# Editing a nanobody against the sulfur relay protein TusB

Target, TusB from the Asgard group (possibly a single domain): MSHSRVVVDMMKYLIWLSSDCRDLTEIVGALKKGGHEVGILLVQDGTYLADKGCSESKKLKEFGTKLYASKHHVEERGIGNRLTTVVELVDVGKVVDVIMEEYDKVISL

Starting nanobody, numbered sequentially like the target: QVQLQESGGGLVAAGGSLRLSCAASGNNVRFYLMGWYRQAPGKERELVASITSKGKIKYADSVKGRFTISRDNAKNTVYLAMASLKPEDTAVYYCAALVAEYDEETGEYPDFTLYWGQGTQVTVSS

Folding the sequences together gives this model.
């Protein structure tokens, strides 16, 4: 009887975060444990997750995921000099490309 | 201000069909991306289908071949034709639009937001 190899389908998940200073550890951990790649897009008040005043911002660094943030929302909130980690600042055109071309699934939080 | 008005949800037997509609309105805005998300009890809201203003389409793998998204740019209306429905498709379906708002000071559309409808329940009975 031949032995077939079980292959886990890797998917690329984008977490679209619009809520303030949310702890993403559980969802990022679960997706990575499932063998998936994770990216995080910070928009509106979600950009505060990368601000040094957010209690959860240190965890953001530790995820090792691709990070994006809306350039406009960062500037509007005046937090550009306060970001605790490297994020790619994006405009709306790049956001469309990220959603449509770079990720398989989008989760909105 | 942007408004999204959804219709077309309901109760349907497994294997059945539904068609969702979402009419979008707003002044001095650009609708870059429109689509549908869904949220089942105890789960996060996830993308089902999206369509750009240029007609590029993306589907979640779980709905490919069963769902069809289309868009009427003149009316800013997006549709989701749902066929071969399964109990696992049961969720609240939300219309979503990625909208950029005009800024008179710059003459550009820099401020983008993902706007949401109020949701329409789709229930697929076994």
């Amino acid at each position: 009887m031949s032995h077939s190899r079980v292959v886990v389908d890797m998917m690329k998940y984008l977490i679209w975060l619009s809520s303030d200073c949310r702890d993403l550890t559980e969802i990022v951990g679960a997706l990575k444990k499932g063998g998936h790649e994770v990216g995080i897009l910070l928009v509106q008040d979600g950009t505060y997750l990368a601000d040094k005043g957010c209690s959860e911002s240190k965890k953001l660094k530790e995820f090792g995921t691709k990070l994006y943030a809306s350039k406009h929302h960062v500037e509007e909130r005046g937090i550009g000099n306060r970001l605790t980690t490297v994020v790619e600042l994006v405009d709306v055109g790049k956001v469309v490309d990220v959603i449509m071309e770079e990720y398989d699934k989008v989760i909105s939080l | 201000q942007v408004q999204l008005q959804e219709s077309g949800g309901g109760l349907v037997a497994a294997g059945g069909s539904l068609r969702l509609s979402c009419a979008a309105s707003g002044n001095n805005v650009r609708f870059y991306l429109m689509g549908w998300y869904r949220q089942a009890p105890g789960k996060e809201r996830e993308l089902v289908a999206s369509i750009t203003s240029k007609g590029k389409i993306k589907y979640a793998d779980s709905v490919k071949g069963r769902f069809t998204i289309s868009r009427d740019n003149a009316k800013n209306t997006v549709y989701l034709a749902m066929a071969s429905l399964k109990p696992e498709d049961t969720a609240v379906y939300y219309c979503a639009a990625l909208v950029a708002e005009y800024d008179e000071e710059t003459g550009e559309y820099p401020d983008f937001t993902l706007y949401w409808g109020q949701g329409t329940q789709v229930t697929v009975s076994s």

Every structure and outcome here was computed, and none rests on a binding measurement.

## CDR2 and CDR3

The first mutant combined S50R in CDR2 with L98Q and T113Y in CDR3. S50 had grazed target M100, L98 lay against target W16 and V92, and T113 rested on target Q44. The mutant was far inferior to the starting design by the score. It had no reliable pose, and the three edits could not be judged separately.

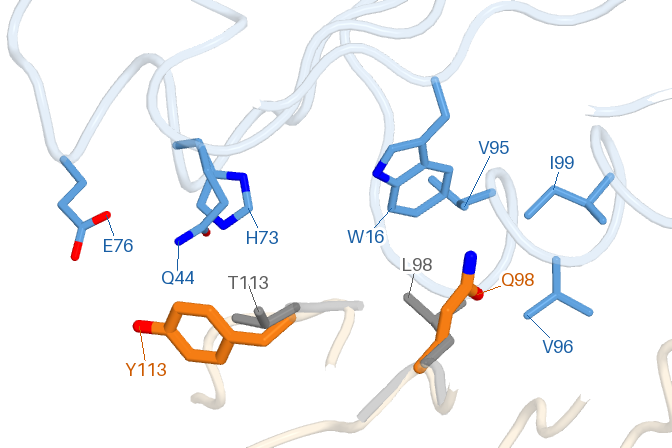
L98Q and T113Y overlaid on the parent's pose near target W16, Q44 and V96, with old side chains gray, new ones orange and target residues blue. Throughout, dashed lines are the polar contacts of just the one model drawn; the text counts only contacts that most of the models share.

K56Y replaced a CDR2 lysine that leaned on target M100 and formed a salt bridge with target E101. This edit was expected to reduce affinity greatly. No dependable pose emerged, but tyrosine cannot supply the positive charge that paired with the glutamate, which may explain the loss.

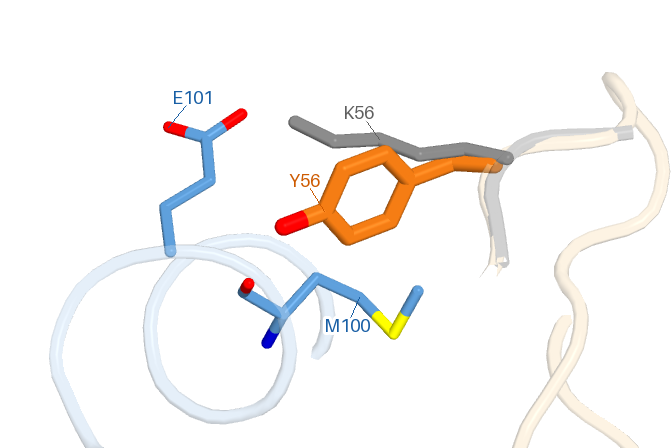
K56Y overlaid on the parent's pose beside target M100 and E101.

T113P changed the threonine resting on target Q44. By the score, it was far inferior to the parent. The model could not place this mutant with confidence. Proline restricts the backbone and lacks both an amide hydrogen and a polar side chain, so it may have disturbed this stretch of CDR3.

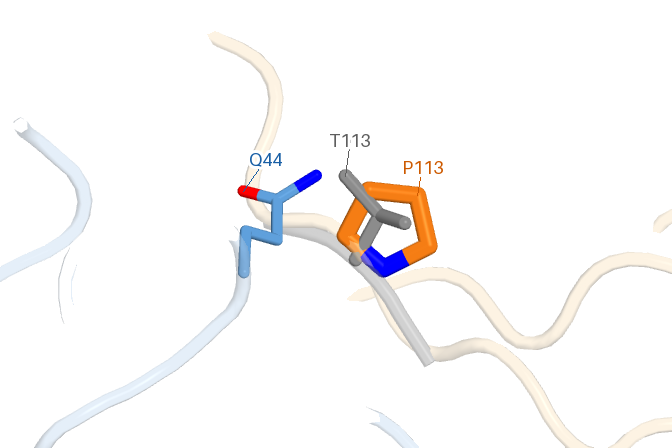
T113P beside target Q44.

P110Q altered a CDR3 proline that touched only target H72. It was expected to enhance affinity, and the mutant became the parent. Q110 kept H72, reached target D91 and V92, and hydrogen-bonded to the V92 backbone. Elsewhere, binder L98 gained target V95 and binder D103 gained H72, while two other contacts lapsed. The longer, polar side chain probably helped by reaching a backbone group that proline could not bond to.

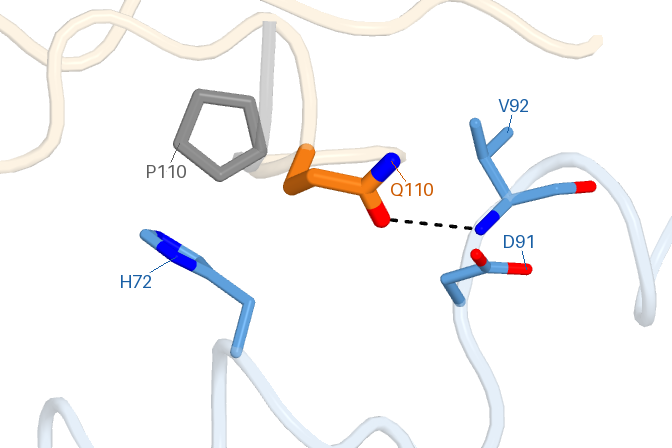
P110Q with target H72, D91 and V92.

L98N changed a leucine that now lay against target W16, V92, V95 and V96. A large reduction in affinity was expected, and no trustworthy pose was found. A short polar amide is probably a poor partner for a tryptophan and three valines, whose surfaces favor hydrocarbon.

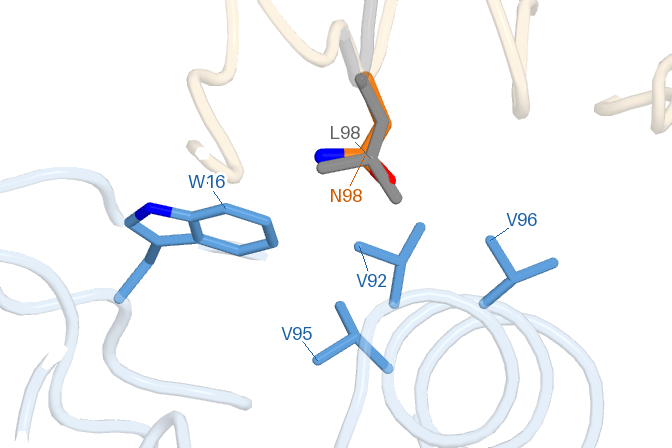
L98N among target W16, V92, V95 and V96.

## CDR1 and the contacts around target V92 and W16

In CDR1, Y32L replaced a tyrosine that sat against target V92. The mutant was inferior by the score. L32 kept V92 and added target V96, but binder L98 lost target V95, and binder D103 and Q110 both left target H72. These changes in CDR3 may have outweighed the local gain.

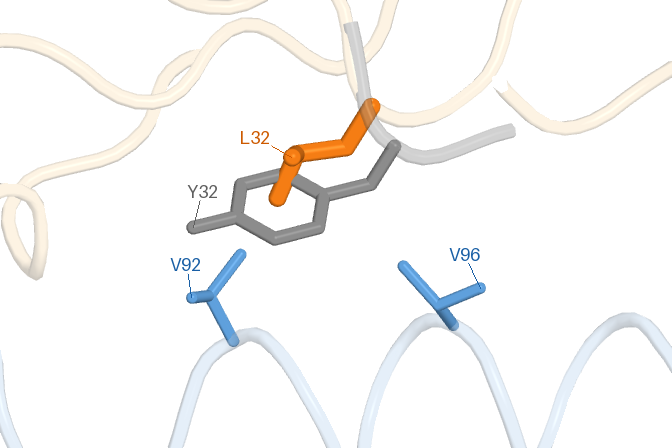
Y32L beside target V92 and V96.

The next mutant carried S50W, A100P and L114D. In the parent, S50 skimmed target M100, A100 in CDR3 had no stable partner, and L114 lay on target W16. Together the edits were expected to reduce affinity sharply. W50 met target I99, P100 remained unengaged, and D114 traded W16 for a hydrogen bond to target Q44. Binder L98 also lost target V92 and V95. Weaker hydrophobic packing was a plausible cause, though no edit was isolated.

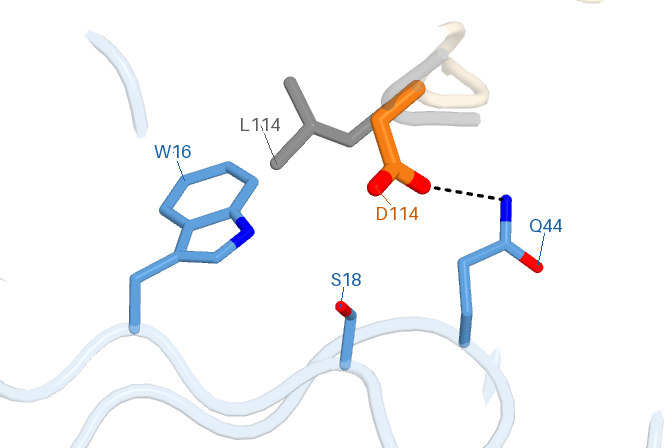
L114D near target W16, S18 and Q44, with the parent overlaid on the new pose.

T113D edited a threonine that, in this parent, hydrogen-bonded to target Q44. The mutant proved superior by the score and was carried forward. D113 hydrogen-bonded to target W16, while binder D111 and the backbone of binder F112 took up bonds to Q44. A carboxylate is a good acceptor for the tryptophan ring's NH. The richer network probably outweighed a new approach between like charges, binder D103 and target E76.

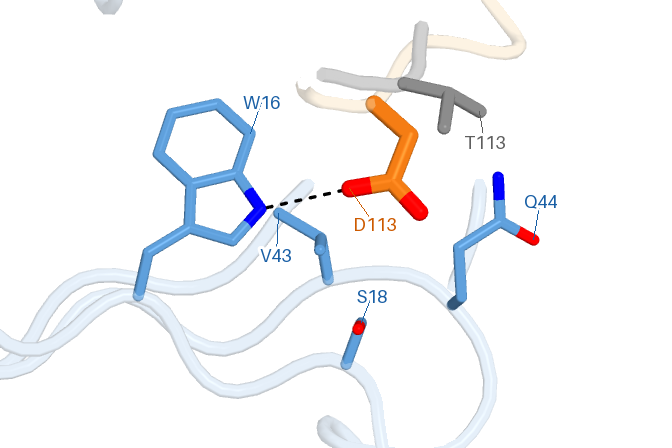
T113D with target W16, S18, V43 and Q44.

Y32V put a small branched residue in place of the tyrosine on target V92. Affinity was expected to be greatly reduced. V32 touched target V96 instead, and binder Y109 moved onto V92. Binder E46 gained a salt bridge to target K105, but binder E44 lost its hydrogen bond to target Y13 and binder D103 left target H72. Valine may have been too short to hold V92, although the contacts did not explain the size of the drop.

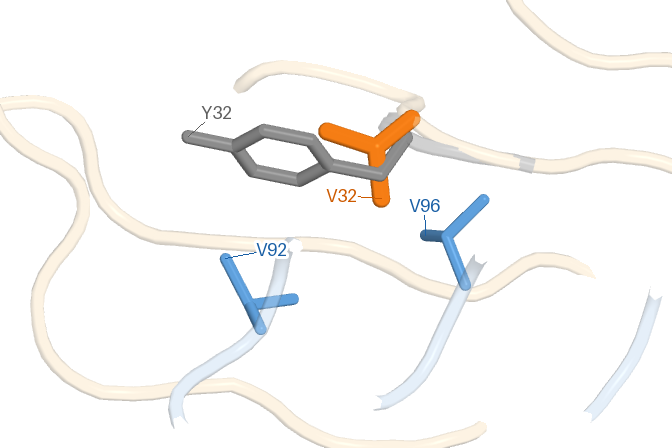
Y32V near target V92 and V96.

## CDR2 and the surface around target M100

K56R exchanged the lysine that contacted target M100 and E101 for arginine. The score was essentially unchanged, and the parent was retained. R56 preserved both contacts and added a salt bridge to target D97. Set beside K56Y, this suggested that a long, positive side chain mattered here, while a second exposed ion pair added little.

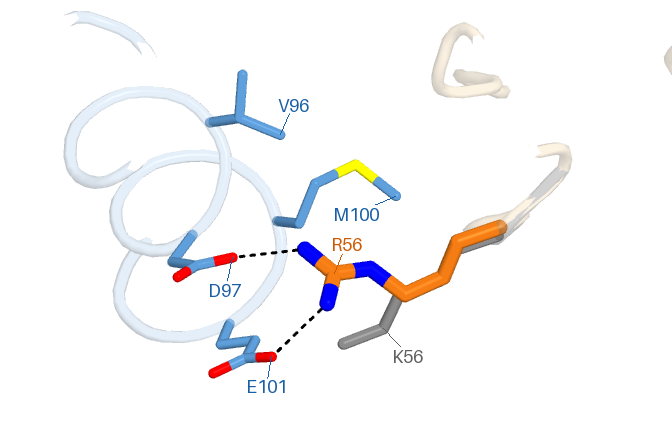
K56R with target V96, D97, M100 and E101.

S53D changed a CDR2 serine with no lasting target contact. It was expected to leave affinity about the same and was not adopted. D53 found no partner either, which probably explains why the new charge made no difference.

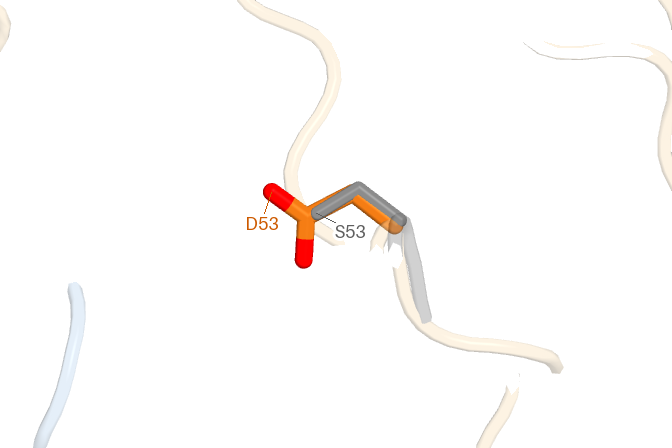
S53D, with no target residue near enough to be drawn.

K58H, Y109I and D113Y were made together. K58 in CDR2 had leaned on target M100 and hydrogen-bonded to the backbone of target I99, M100 and Y103. Y109 brushed target V92, and D113 bonded to target W16. The mutant was far inferior by the score and yielded no credible pose. Histidine lacks lysine's reach and tyrosine lacks aspartate's carboxylate, so two polar anchors may have gone at once, but the blame could not be divided.

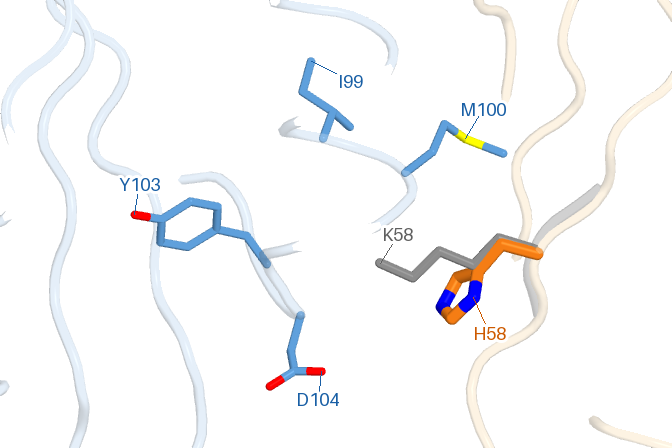
K58H overlaid on the parent's pose near target I99, M100, Y103 and D104.

T52M lengthened a CDR2 residue that rested on target M100. The edit was expected to reduce affinity. M52 kept M100 and also reached target V96, so the contacts offered no clear explanation.

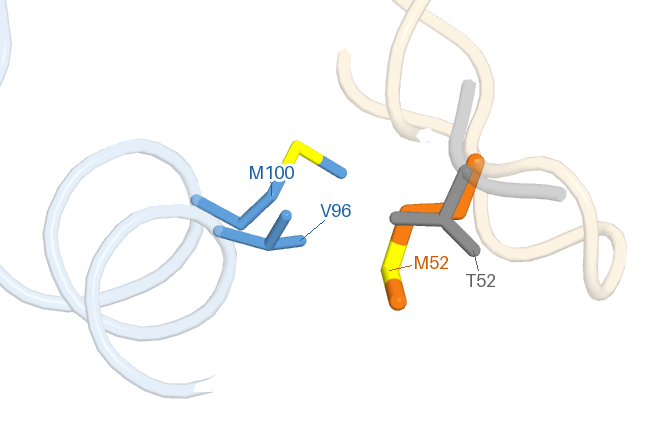
T52M against target V96 and M100.

## The CDR loops and the site around target W16 and V43

Another mutant joined L33Y, D111F and F112Y. L33 in CDR1 had touched target I99 and M100. D111 hydrogen-bonded to target Q44 and H73 and lay against H72, close to the like charge of target E76. F112 nestled among target W16, V43, S70, V92 and V95, its backbone bonded to Q44.

The combination was inferior by the score. Y33 held only I99, F111 merely grazed the two histidines, and Y112 kept just the backbone bond. All three positions lost contacts, so any of them could have contributed.

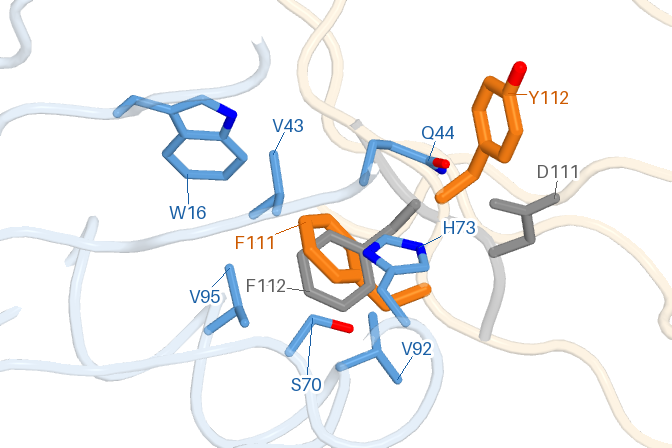
F112Y and D111F near target W16, V43, Q44, H73 and V95.

Y32L returned alongside I57T and L114Q. Y32 had contacted target V92, I57 in CDR2 skimmed target M100, and L114 lay on target W16. The score hardly moved, and the parent stayed. Each new residue kept its predecessor's partner, but the pose shifted: binder E44 left its bond to target Y13 and met target I107 and L109, while binder K56 came off M100. Gains and losses may have cancelled. Unlike aspartate earlier, glutamine at 114 remained against W16.

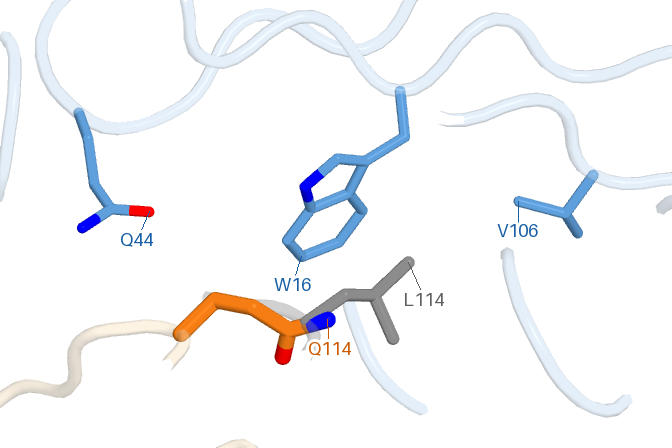
L114Q with target W16, Q44 and V106.

Y32N, S53D and L98I formed the next mutant. Y32 had touched target V92, S53 had no steady partner, and L98 contacted target W16, V92 and V96. This set was expected to enhance affinity, and it became the parent. N32 stayed on V92, D53 remained free, I98 kept only W16, and binder L33 lost target I99. These sparser contacts did not explain the gain. S53D had been neutral alone, which pointed toward the other two edits without separating them.

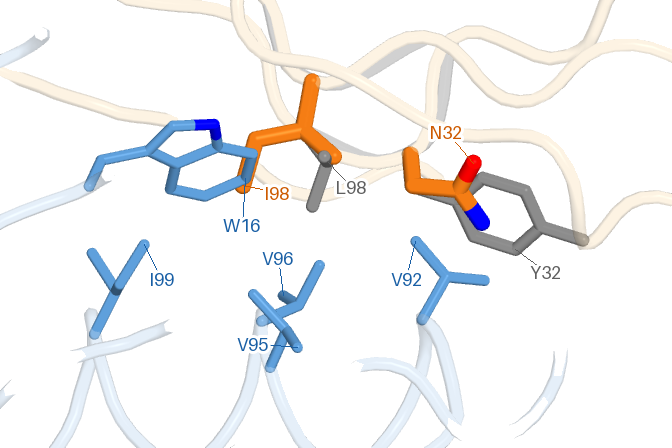
L98I and Y32N near target W16, V92, V95, V96 and I99.

F112W enlarged the ring that sat among target W16, V43, S70, H73, V92 and V95, with a backbone bond to target Q44. By the score, the mutant was inferior. W112 gained target H72 but lost W16, and its backbone bond switched to H73. The pose shifted, taking binder N32 off V92 and binder E44 off target Y13. The larger ring probably could not fit without displacing the nanobody.

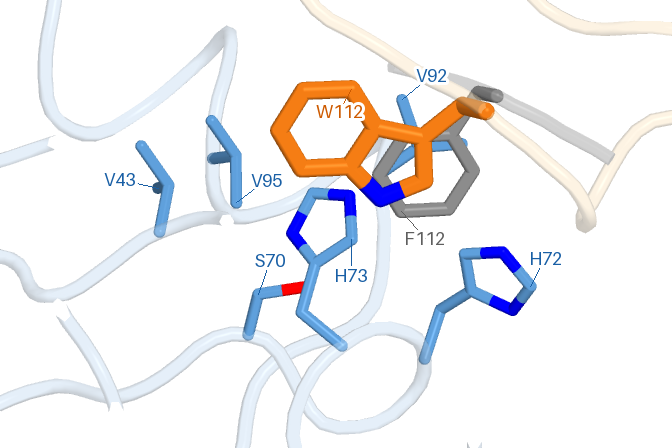
F112W among target V43, S70, H72, H73, V92 and V95, with the parent overlaid on the new pose.

## The whole interface

The best design carried Y32N, S53D, L98I, P110Q and T113D. It was far superior to the start by the score, and its interface was predicted with confidence.

Its sequence: QVQLQESGGGLVAAGGSLRLSCAASGNNVRFNLMGWYRQAPGKERELVASITDKGKIKYADSVKGRFTISRDNAKNTVYLAMASLKPEDTAVYYCAAIVAEYDEETGEYQDFDLYWGQGTQVTVSS

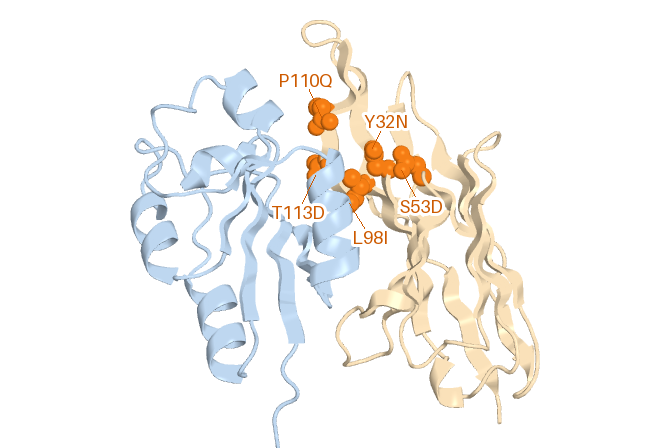
The final complex, with the target pale blue, the binder pale orange and side chains that differ from the start as orange spheres.

The predictions favored a CDR3 that combined hydrophobic packing with well-placed hydrogen bonds. Phenylalanine at binder 112 filled the site lined by target W16, V43, V92 and V95, and a hydrophobic residue at 98 covered W16. Around them, binder Q110 bonded to the target V92 backbone, D111 to target Q44 and H73, and D113 to W16.

In CDR2, the predictions favored lysine or arginine at 56, facing target E101, and compact threonine at 52 on target M100. Binder K58, bonded to the target backbone, and L33, on M100, were changed only in combinations, so their importance was less certain. Position 53 tolerated serine or aspartate. Asparagine at 32 and isoleucine at 98 were supported only together.

The predictions argued against a polar residue at binder 98, tyrosine at 56, proline at 113, a larger ring at 112, methionine at 52, and valine or leucine as a lone edit at 32.